Designing a minibinder for a nucleotide pyrophosphohydrolase

The target is a nucleotide pyrophosphohydrolase from Planctomycetota.

Target sequence: MSEKIKRGQRVPVPLLRGQYKLIVQHALADDHRFGQAVLSGGRQQIDVTLAELEDLLGCIVTAANDCHDGELEYALDALYDRLDGILYSYDEMD

Starting binder: SEELAEALSFIADLLVYFARRRVKDEELKKEVEELFSFLKKIDYEKHPEEVIAAIDRLIEILAQQ

Here is the predicted structure of the unmutated complex.
């Protein structure tokens, strides 16, 4: 069910169109850990550790809680669901 | 402590996020919004016990869903 990885190993997180921009514009803290995107076949991707992914989910949650725009909130919810699903697909060994 | 306050903040944000989307009962929805308003204003380092109580209540509400 889940893929085993080592602690600190980076995993690919493929993003749908517009989700990288959403991260940068509305969810990213002052730390630019997530500033790299690899374009492959027209798809944006970030490479992060599970700890970094958990931090990103927290930022998205905070942004969604403070959001007053229904369209933005819907987009943040969809992003949360995708990233949470990816996080849940991995188990850290050790 | 600062570490405790950060952990409580993370937990509170997640619980508010889920409670606001999963709770259907009108009376409980009002309580969730009141808890959210409270959690936005309180100093987590100075009053961790009040934050924990609010977190416990959010968990209790979610368990009823």
């Amino acid at each position: 069910m889940s893929e085993k990885i080592k602690r600190g190993q980076r995993v690919p997180v493929p993003l749908l169109r517009g989700q990288y921009k959403l991260i940068v514009q509305h969810a990213l803290a002052d730390d630019h850990r997530f500033g790299q995107a690899v374009l492959s076949g027209g798809r944006q991707q970030i490479d992060v550790t599970l700890a970094e992914l958990e931090d990103l989910l927290g930022c998205i949650v905070t942004a969604a809680n403070d959001c007053h725009d229904g369209e933005l909130e819907y987009a943040l919810d969809a992003l949360y669901d995708r990233l949470d699903g990816i996080l849940y697909s991995y188990d850290e060994m050790d | 402590s600062e570490e405790l306050a950060e952990a409580l903040s993370f937990i509170a944000d997640l619980l508010v996020y889920f409670a606001r989307r999963r709770v259907k009962d009108e009376e409980l929805k009002k309580e969730v919004e009141e808890l959210f308003s409270f959690l936005k204003k309180i100093d987590y380092e100075k009053h961790p016990e009040e934050v924990i109580a609010a977190i416990d209540r959010l968990i209790e509400i979610l368990a009823q869903q």

Every structure and outcome here reflects a computer prediction of the interface, not a laboratory measurement.

Trial 1. In the starting binder, F18 on helix 1 rests against target Y80, and F36 on helix 2 against target N65. Can the F18->V, F36->T variant out-bind the starting design in the prediction?

Result: No, it falls short, and the starting design remains the incumbent. The variant has no reliable pose. Smaller side chains probably give up aromatic packing, though either replacement could be responsible.

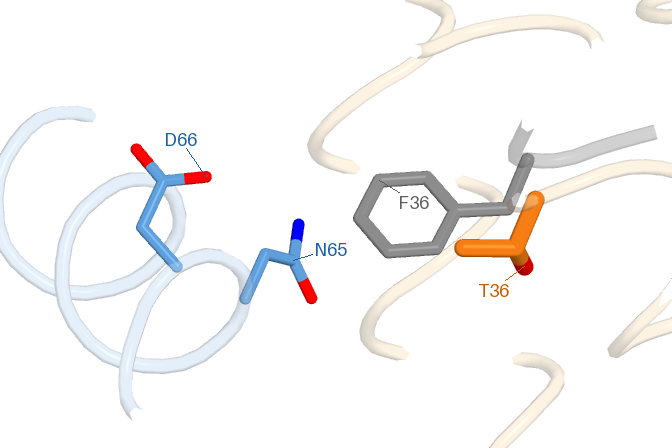
F36->T beside target N65 and D66, with the old side chain gray, the new one orange and target residues blue. Throughout, dashed lines are the polar contacts of just the one model drawn; a bond that most other predictions lack is treated as absent in the text.

Trial 2. On binder helix 1, Y17 packs against target V61, A64 and Y80 and hydrogen-bonds to D77. Binder R20 hydrogen-bonds to the target's N65 backbone, while R21 forms salt bridges with target E73 and D77. With Y17->F, R20->S and R21->L, is predicted binding stronger or weaker?

Result: Much weaker, with no dependable placement. The ring survives, but losing the hydroxyl and both arginines probably strips away important polar bonds.

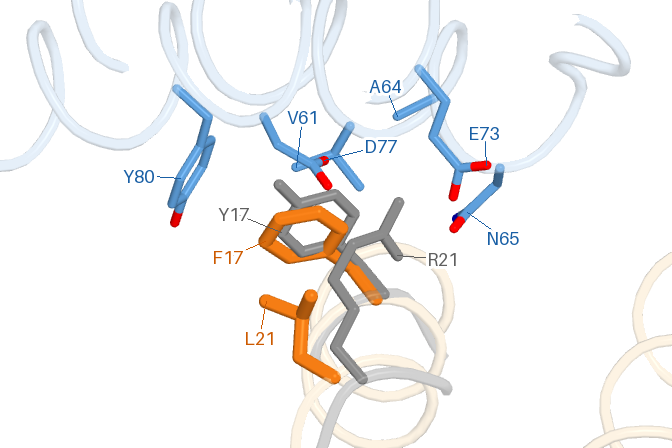
Y17->F and R21->L, overlaid on the earlier pose, near target V61, A64, E73, D77 and Y80.

Trial 3. Binder V16 on helix 1 grazes target N65, F36 packs against that same residue, and Y17 bonds to target D77. Do V16->I, Y17->L and F36->R compromise predicted binding?

Result: Yes, severely, and the pose becomes uncertain. Leucine can supply neither tyrosine's flat ring nor its hydrogen bond, which is one plausible cause among the three changes.

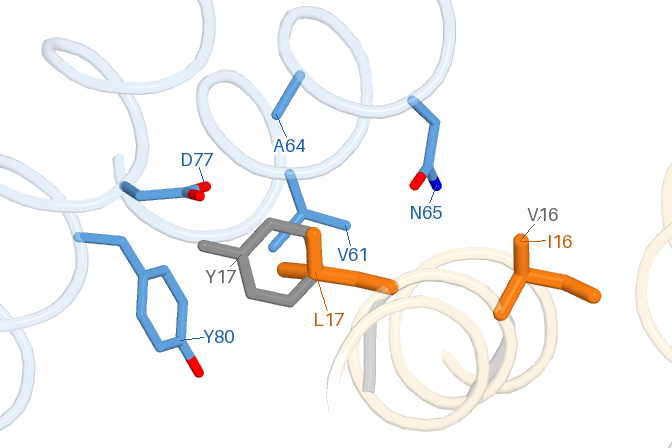
Y17->L and V16->I, overlaid on the earlier pose, near target V61, A64, N65, D77 and Y80.

Trial 4. Binder L14 on helix 1 meets target V61, and F18 meets target Y80, while L35 on helix 2 has no lasting target contact. What do L14->V, F18->L and L35->I do to predicted affinity?

Result: They lower it, and no clear pose emerges. All three positions stay hydrophobic, so reduced reach may be the problem, or the poorer fit of beta-branched valine and isoleucine in helices.

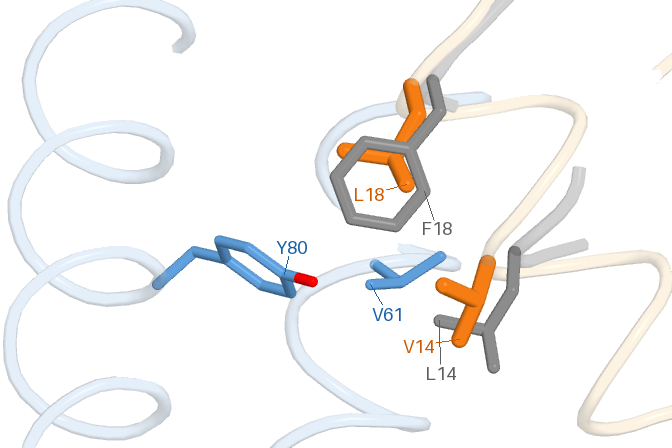
L14->V and F18->L beside target V61 and Y80.

Trial 5. Binder V16 and R20 both reach target N65, and R21 pairs with target E73 and D77. Would a variant with V16->H, R20->S and R21->N be expected to outcompete the incumbent?

Result: No, it would plausibly lose by a wide margin. Its placement is unresolved, but short, neutral serine and asparagine seem poor substitutes for arginines at this acidic site.

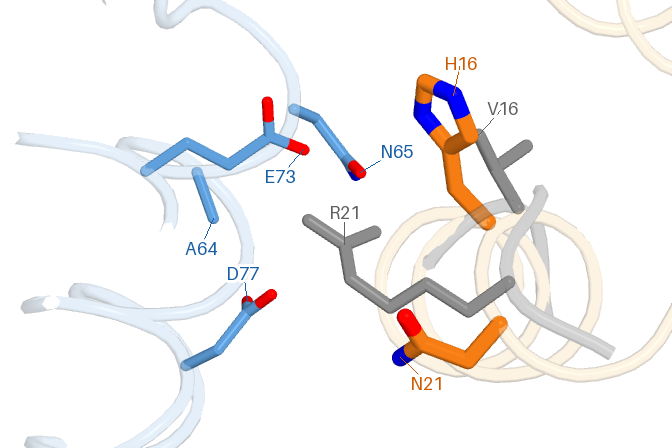
R21->N and V16->H, overlaid on the earlier pose, near target A64, N65, E73 and D77.

Trial 6. Binder Y17 and R21 share a partner in target D77, held by a hydrogen bond and a salt bridge respectively. True or false: Y17->V with R21->N would boost predicted affinity?

Result: False; it drops sharply, leaving no trustworthy pose. R20 is retained this time, and apparently cannot make up for the missing ring and charge.

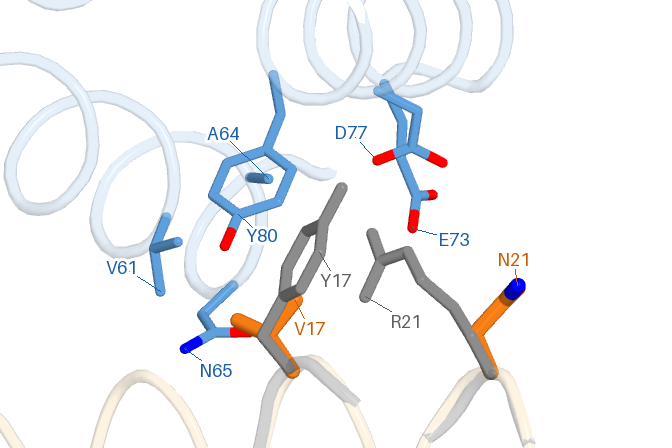
Y17->V and R21->N, overlaid on the earlier pose, near target V61, A64, E73, D77 and Y80.

Trial 7. Binder R20 donates a hydrogen bond to the backbone of target N65. Can a variant with only R20->Q out-bind the incumbent in the model?

Result: No, it falls far short and cannot be placed reliably. Glutamine can also donate hydrogen bonds, so arginine's length, its positive charge or both probably matter here.

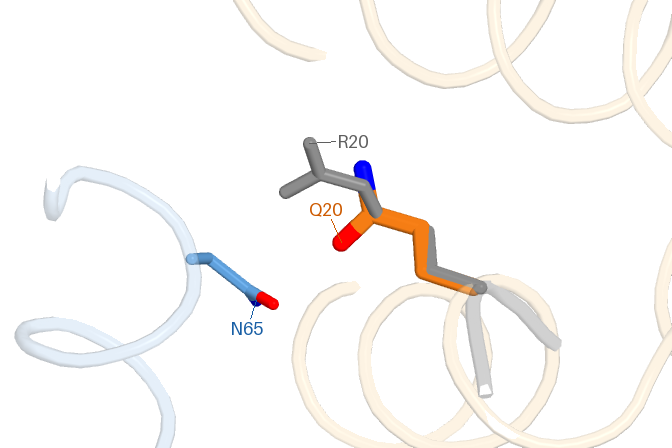
R20->Q, overlaid on the earlier pose, near target N65.

Trial 8. Binder L14 lies against target V61. Which word fits the predicted binding of the L14->F variant: stronger or weaker?

Result: Stronger, and it becomes the incumbent. F14 keeps target V61 and adds L57, G58 and Y80, while binder V16 settles more firmly against target N65. Glycine has no side chain, so G58 probably leaves a hollow that the ring fills better than leucine does.

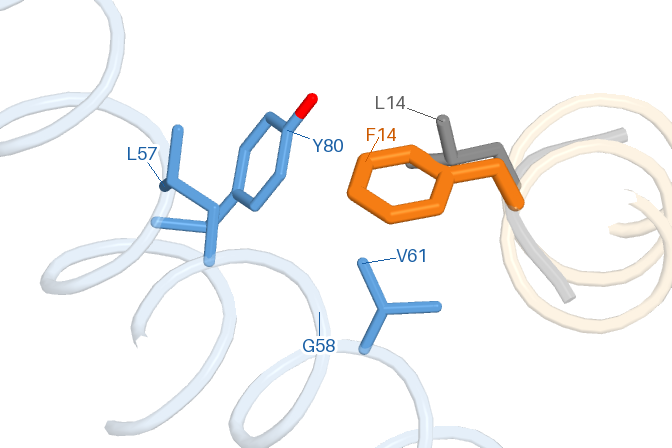
L14->F beside target L57, G58, V61 and Y80.

Trial 9. On binder helix 1, S9 makes no consistent target contact, and V16 now rests against target N65. Do S9->K and V16->I compromise predicted binding?

Result: They don't; they strengthen it, and both are carried forward. The contacts do not explain this, since K9 has no steady partner and I16 only brushes N65. Added positive charge may suit the acidic target, but neither replacement is tested alone.

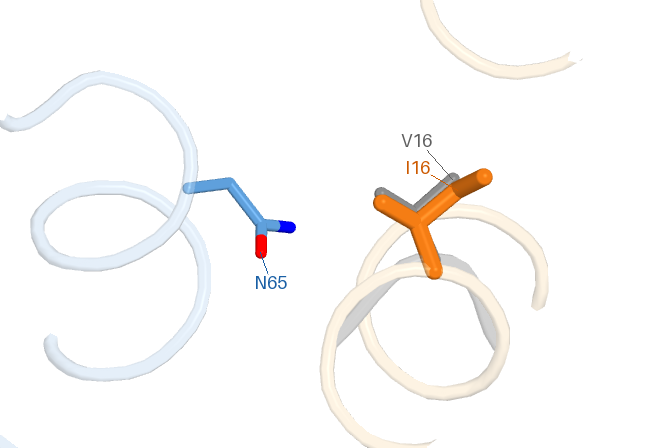
V16->I beside target N65.

Trial 10. Binder D13 on helix 1 hydrogen-bonds to target T62 and has a backbone hydrogen bond with target N65. Binder F14 and Y17 both contact target V61 and Y80. What do D13->H, F14->V and Y17->I do to modelled affinity?

Result: They lower it greatly, with no convincing pose. Removing both rings probably hollows out the hydrophobic center of the interface, and the T62 bond may go too.

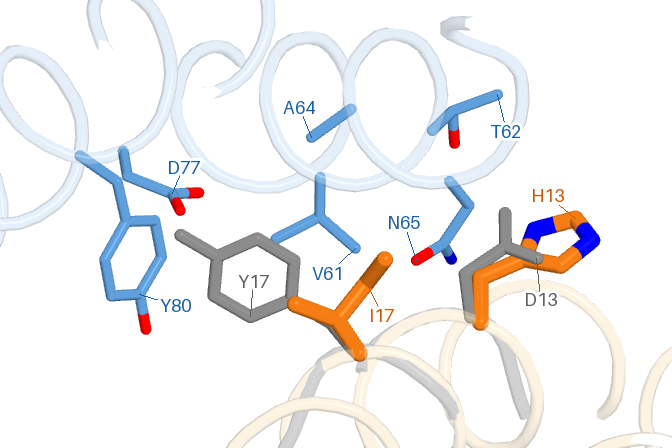
Y17->I and D13->H, overlaid on the earlier pose, near target V61, T62, N65, D77 and Y80.

Trial 11. Binder F10 on helix 1 skims target E54 and G58, while D13 bonds to target T62 and N65, and R20 to the N65 backbone. Would F10->K, D13->L and R20->S be predicted to outcompete the incumbent?

Result: No, the variant would plausibly lose heavily, and its position is uncertain. Losing R20 was very costly by itself in trial 7, so this says little about the other two replacements.

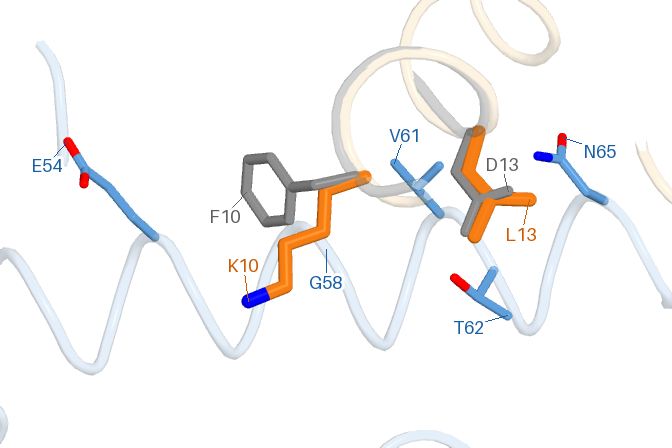
D13->L and F10->K, overlaid on the earlier pose, near target E54, G58, V61, T62 and N65.

Trial 12. Binder D13 has its hydrogen bond to target T62 and its backbone bond with target N65. True or false: D13->M alone would boost computed affinity?

Result: False; it goes down. M13 keeps the backbone bond with N65 but loses the bond to T62. The likely reason is that methionine's largely nonpolar side chain is a poor partner for a threonine hydroxyl.

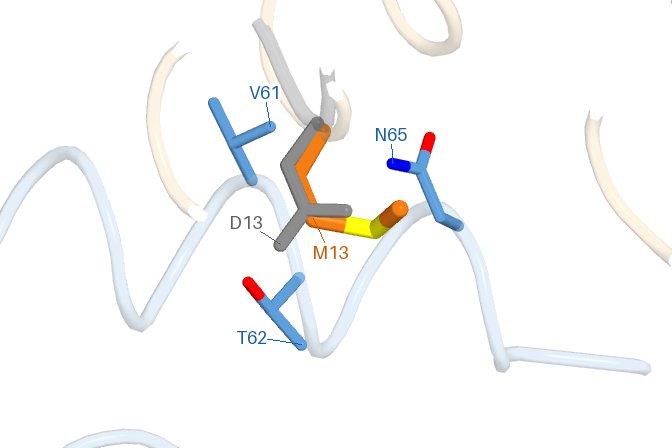
D13->M beside target V61, T62 and N65.

Trial 13. Binder E2 on helix 1, D25 in the loop and K41 on helix 2 all lack steady target contacts. Can the E2->K, D25->S, K41->N variant out-bind the incumbent in the prediction?

Result: Yes, it can, and it becomes the incumbent. None of the new residues engages the target consistently, although binder I16 now packs against target N65. The shift toward positive net charge may help, or the fold may adjust subtly; no single replacement can be credited.

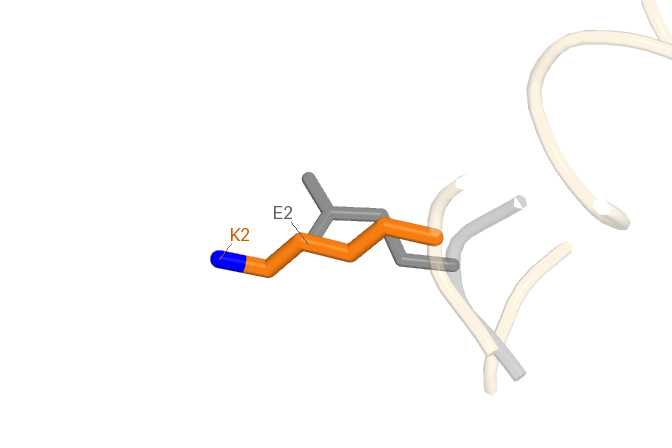
E2->K, with no target residue near enough to be drawn.

Trial 14. Binder F18 leans on the ring of target Y80. With F18->M, is modelled binding stronger or weaker?

Result: Weaker. M18 hardly reaches Y80, and binder I16 loses its packing against target N65. Binder R21 trades its salt bridge with target E73 for one with D81 and gains packing against D77. Flexible methionine seems to brace the helix less well than an aromatic ring.

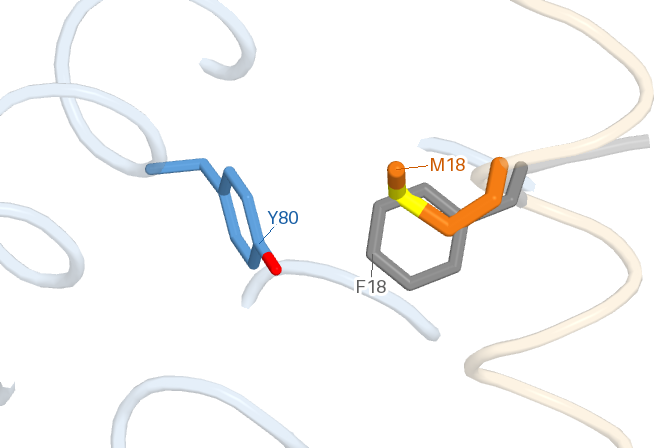
F18->M beside target Y80.

Trial 15. In the incumbent, Y17 nestles among target V61, A64, D77 and Y80 and hydrogen-bonds to D77. Does Y17->S compromise predicted binding?

Result: Yes, badly, and no reliable pose remains. Serine also has a hydroxyl, but is probably too short to reach D77 or fill the space the ring occupied.

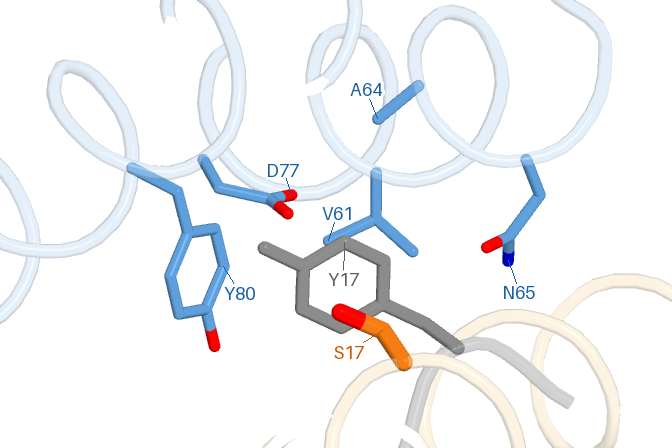
Y17->S beside target V61, A64, N65, D77 and Y80.

Trial 16. In the incumbent, K9 lightly contacts target T62, and R21 bridges target E73 and D77. What do K9->E and R21->K do to predicted affinity?

Result: They lower it greatly. K21 keeps both salt bridges, while E9 has no steady contact and binder I16 loses its packing against target N65. These modest changes do not fully explain the drop. The acidic target may repel E9, or lysine may hold its partners less well than arginine's broader charged group.

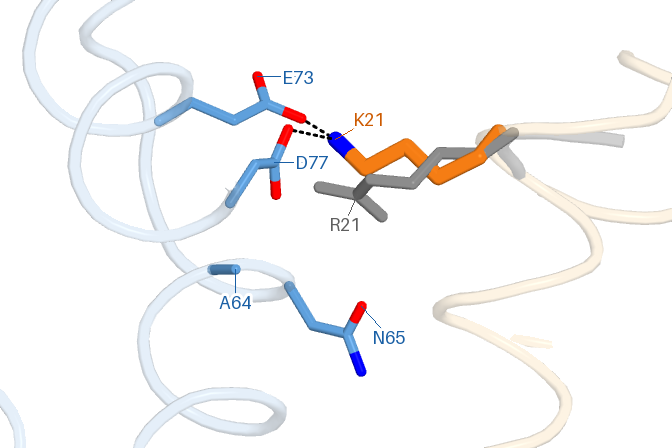
R21->K beside target A64, N65, E73 and D77.

Trial 17. Binder Y17 covers target V61, A64 and Y80 and offers its hydroxyl to target D77. Would the Y17->E variant be expected to outcompete the incumbent?

Result: No, it would plausibly lose by a long way. No firm pose is found, but glutamate would presumably put a negative charge on a hydrophobic patch next to the negative D77.

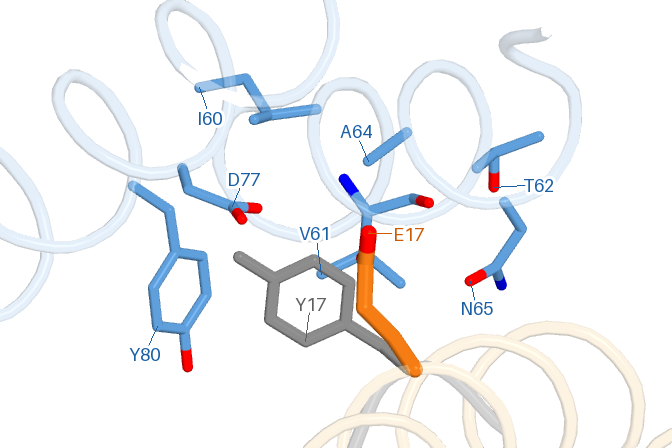
Y17->E, overlaid on the earlier pose, near target residues including V61, A64, D77 and Y80.

The best design overall comes from trial 13 and carries E2->K, S9->K, L14->F, V16->I, D25->S and K41->N. It is predicted to bind far better than the start, with a confidently modelled interface.

Final binder: SKELAEALKFIADFLIYFARRRVKSEELKKEVEELFSFLKNIDYEKHPEEVIAAIDRLIEILAQQ

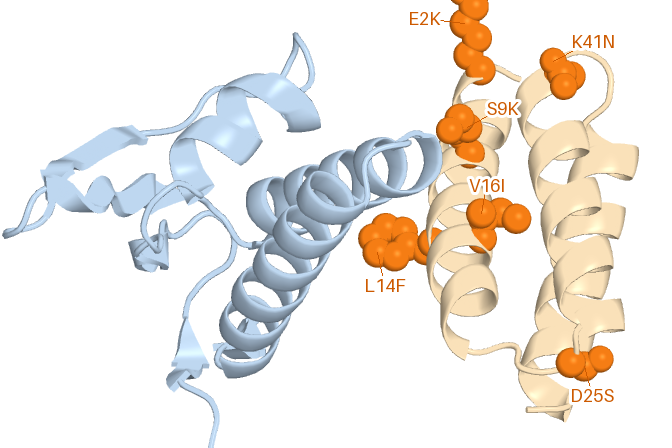
The final complex, with the target pale blue, the binder pale orange and side chains that differ from the start as orange spheres.

The predictions favor a binder whose first helix lays aromatic rings over the target's helical patch around V61 and Y80. Binder position 14 does better with phenylalanine than leucine, reaching target L57 and G58. Position 17 favors tyrosine, which both packs and bonds to target D77, and position 18 favors phenylalanine against target Y80.

Around those rings, the predictions favor binder D13 for target T62, R20 for the target's N65 backbone, and R21 for target E73 and D77. Binder I16 and F36 add packing against target N65, though they, like R21, were only changed alongside other residues. A more positive binder surface also appears helpful, on the evidence of combined replacements. The changes to avoid are shrinking the aromatic residues, giving up the interface arginines, making position 13 nonpolar, and bringing new negative charge toward this acidic site.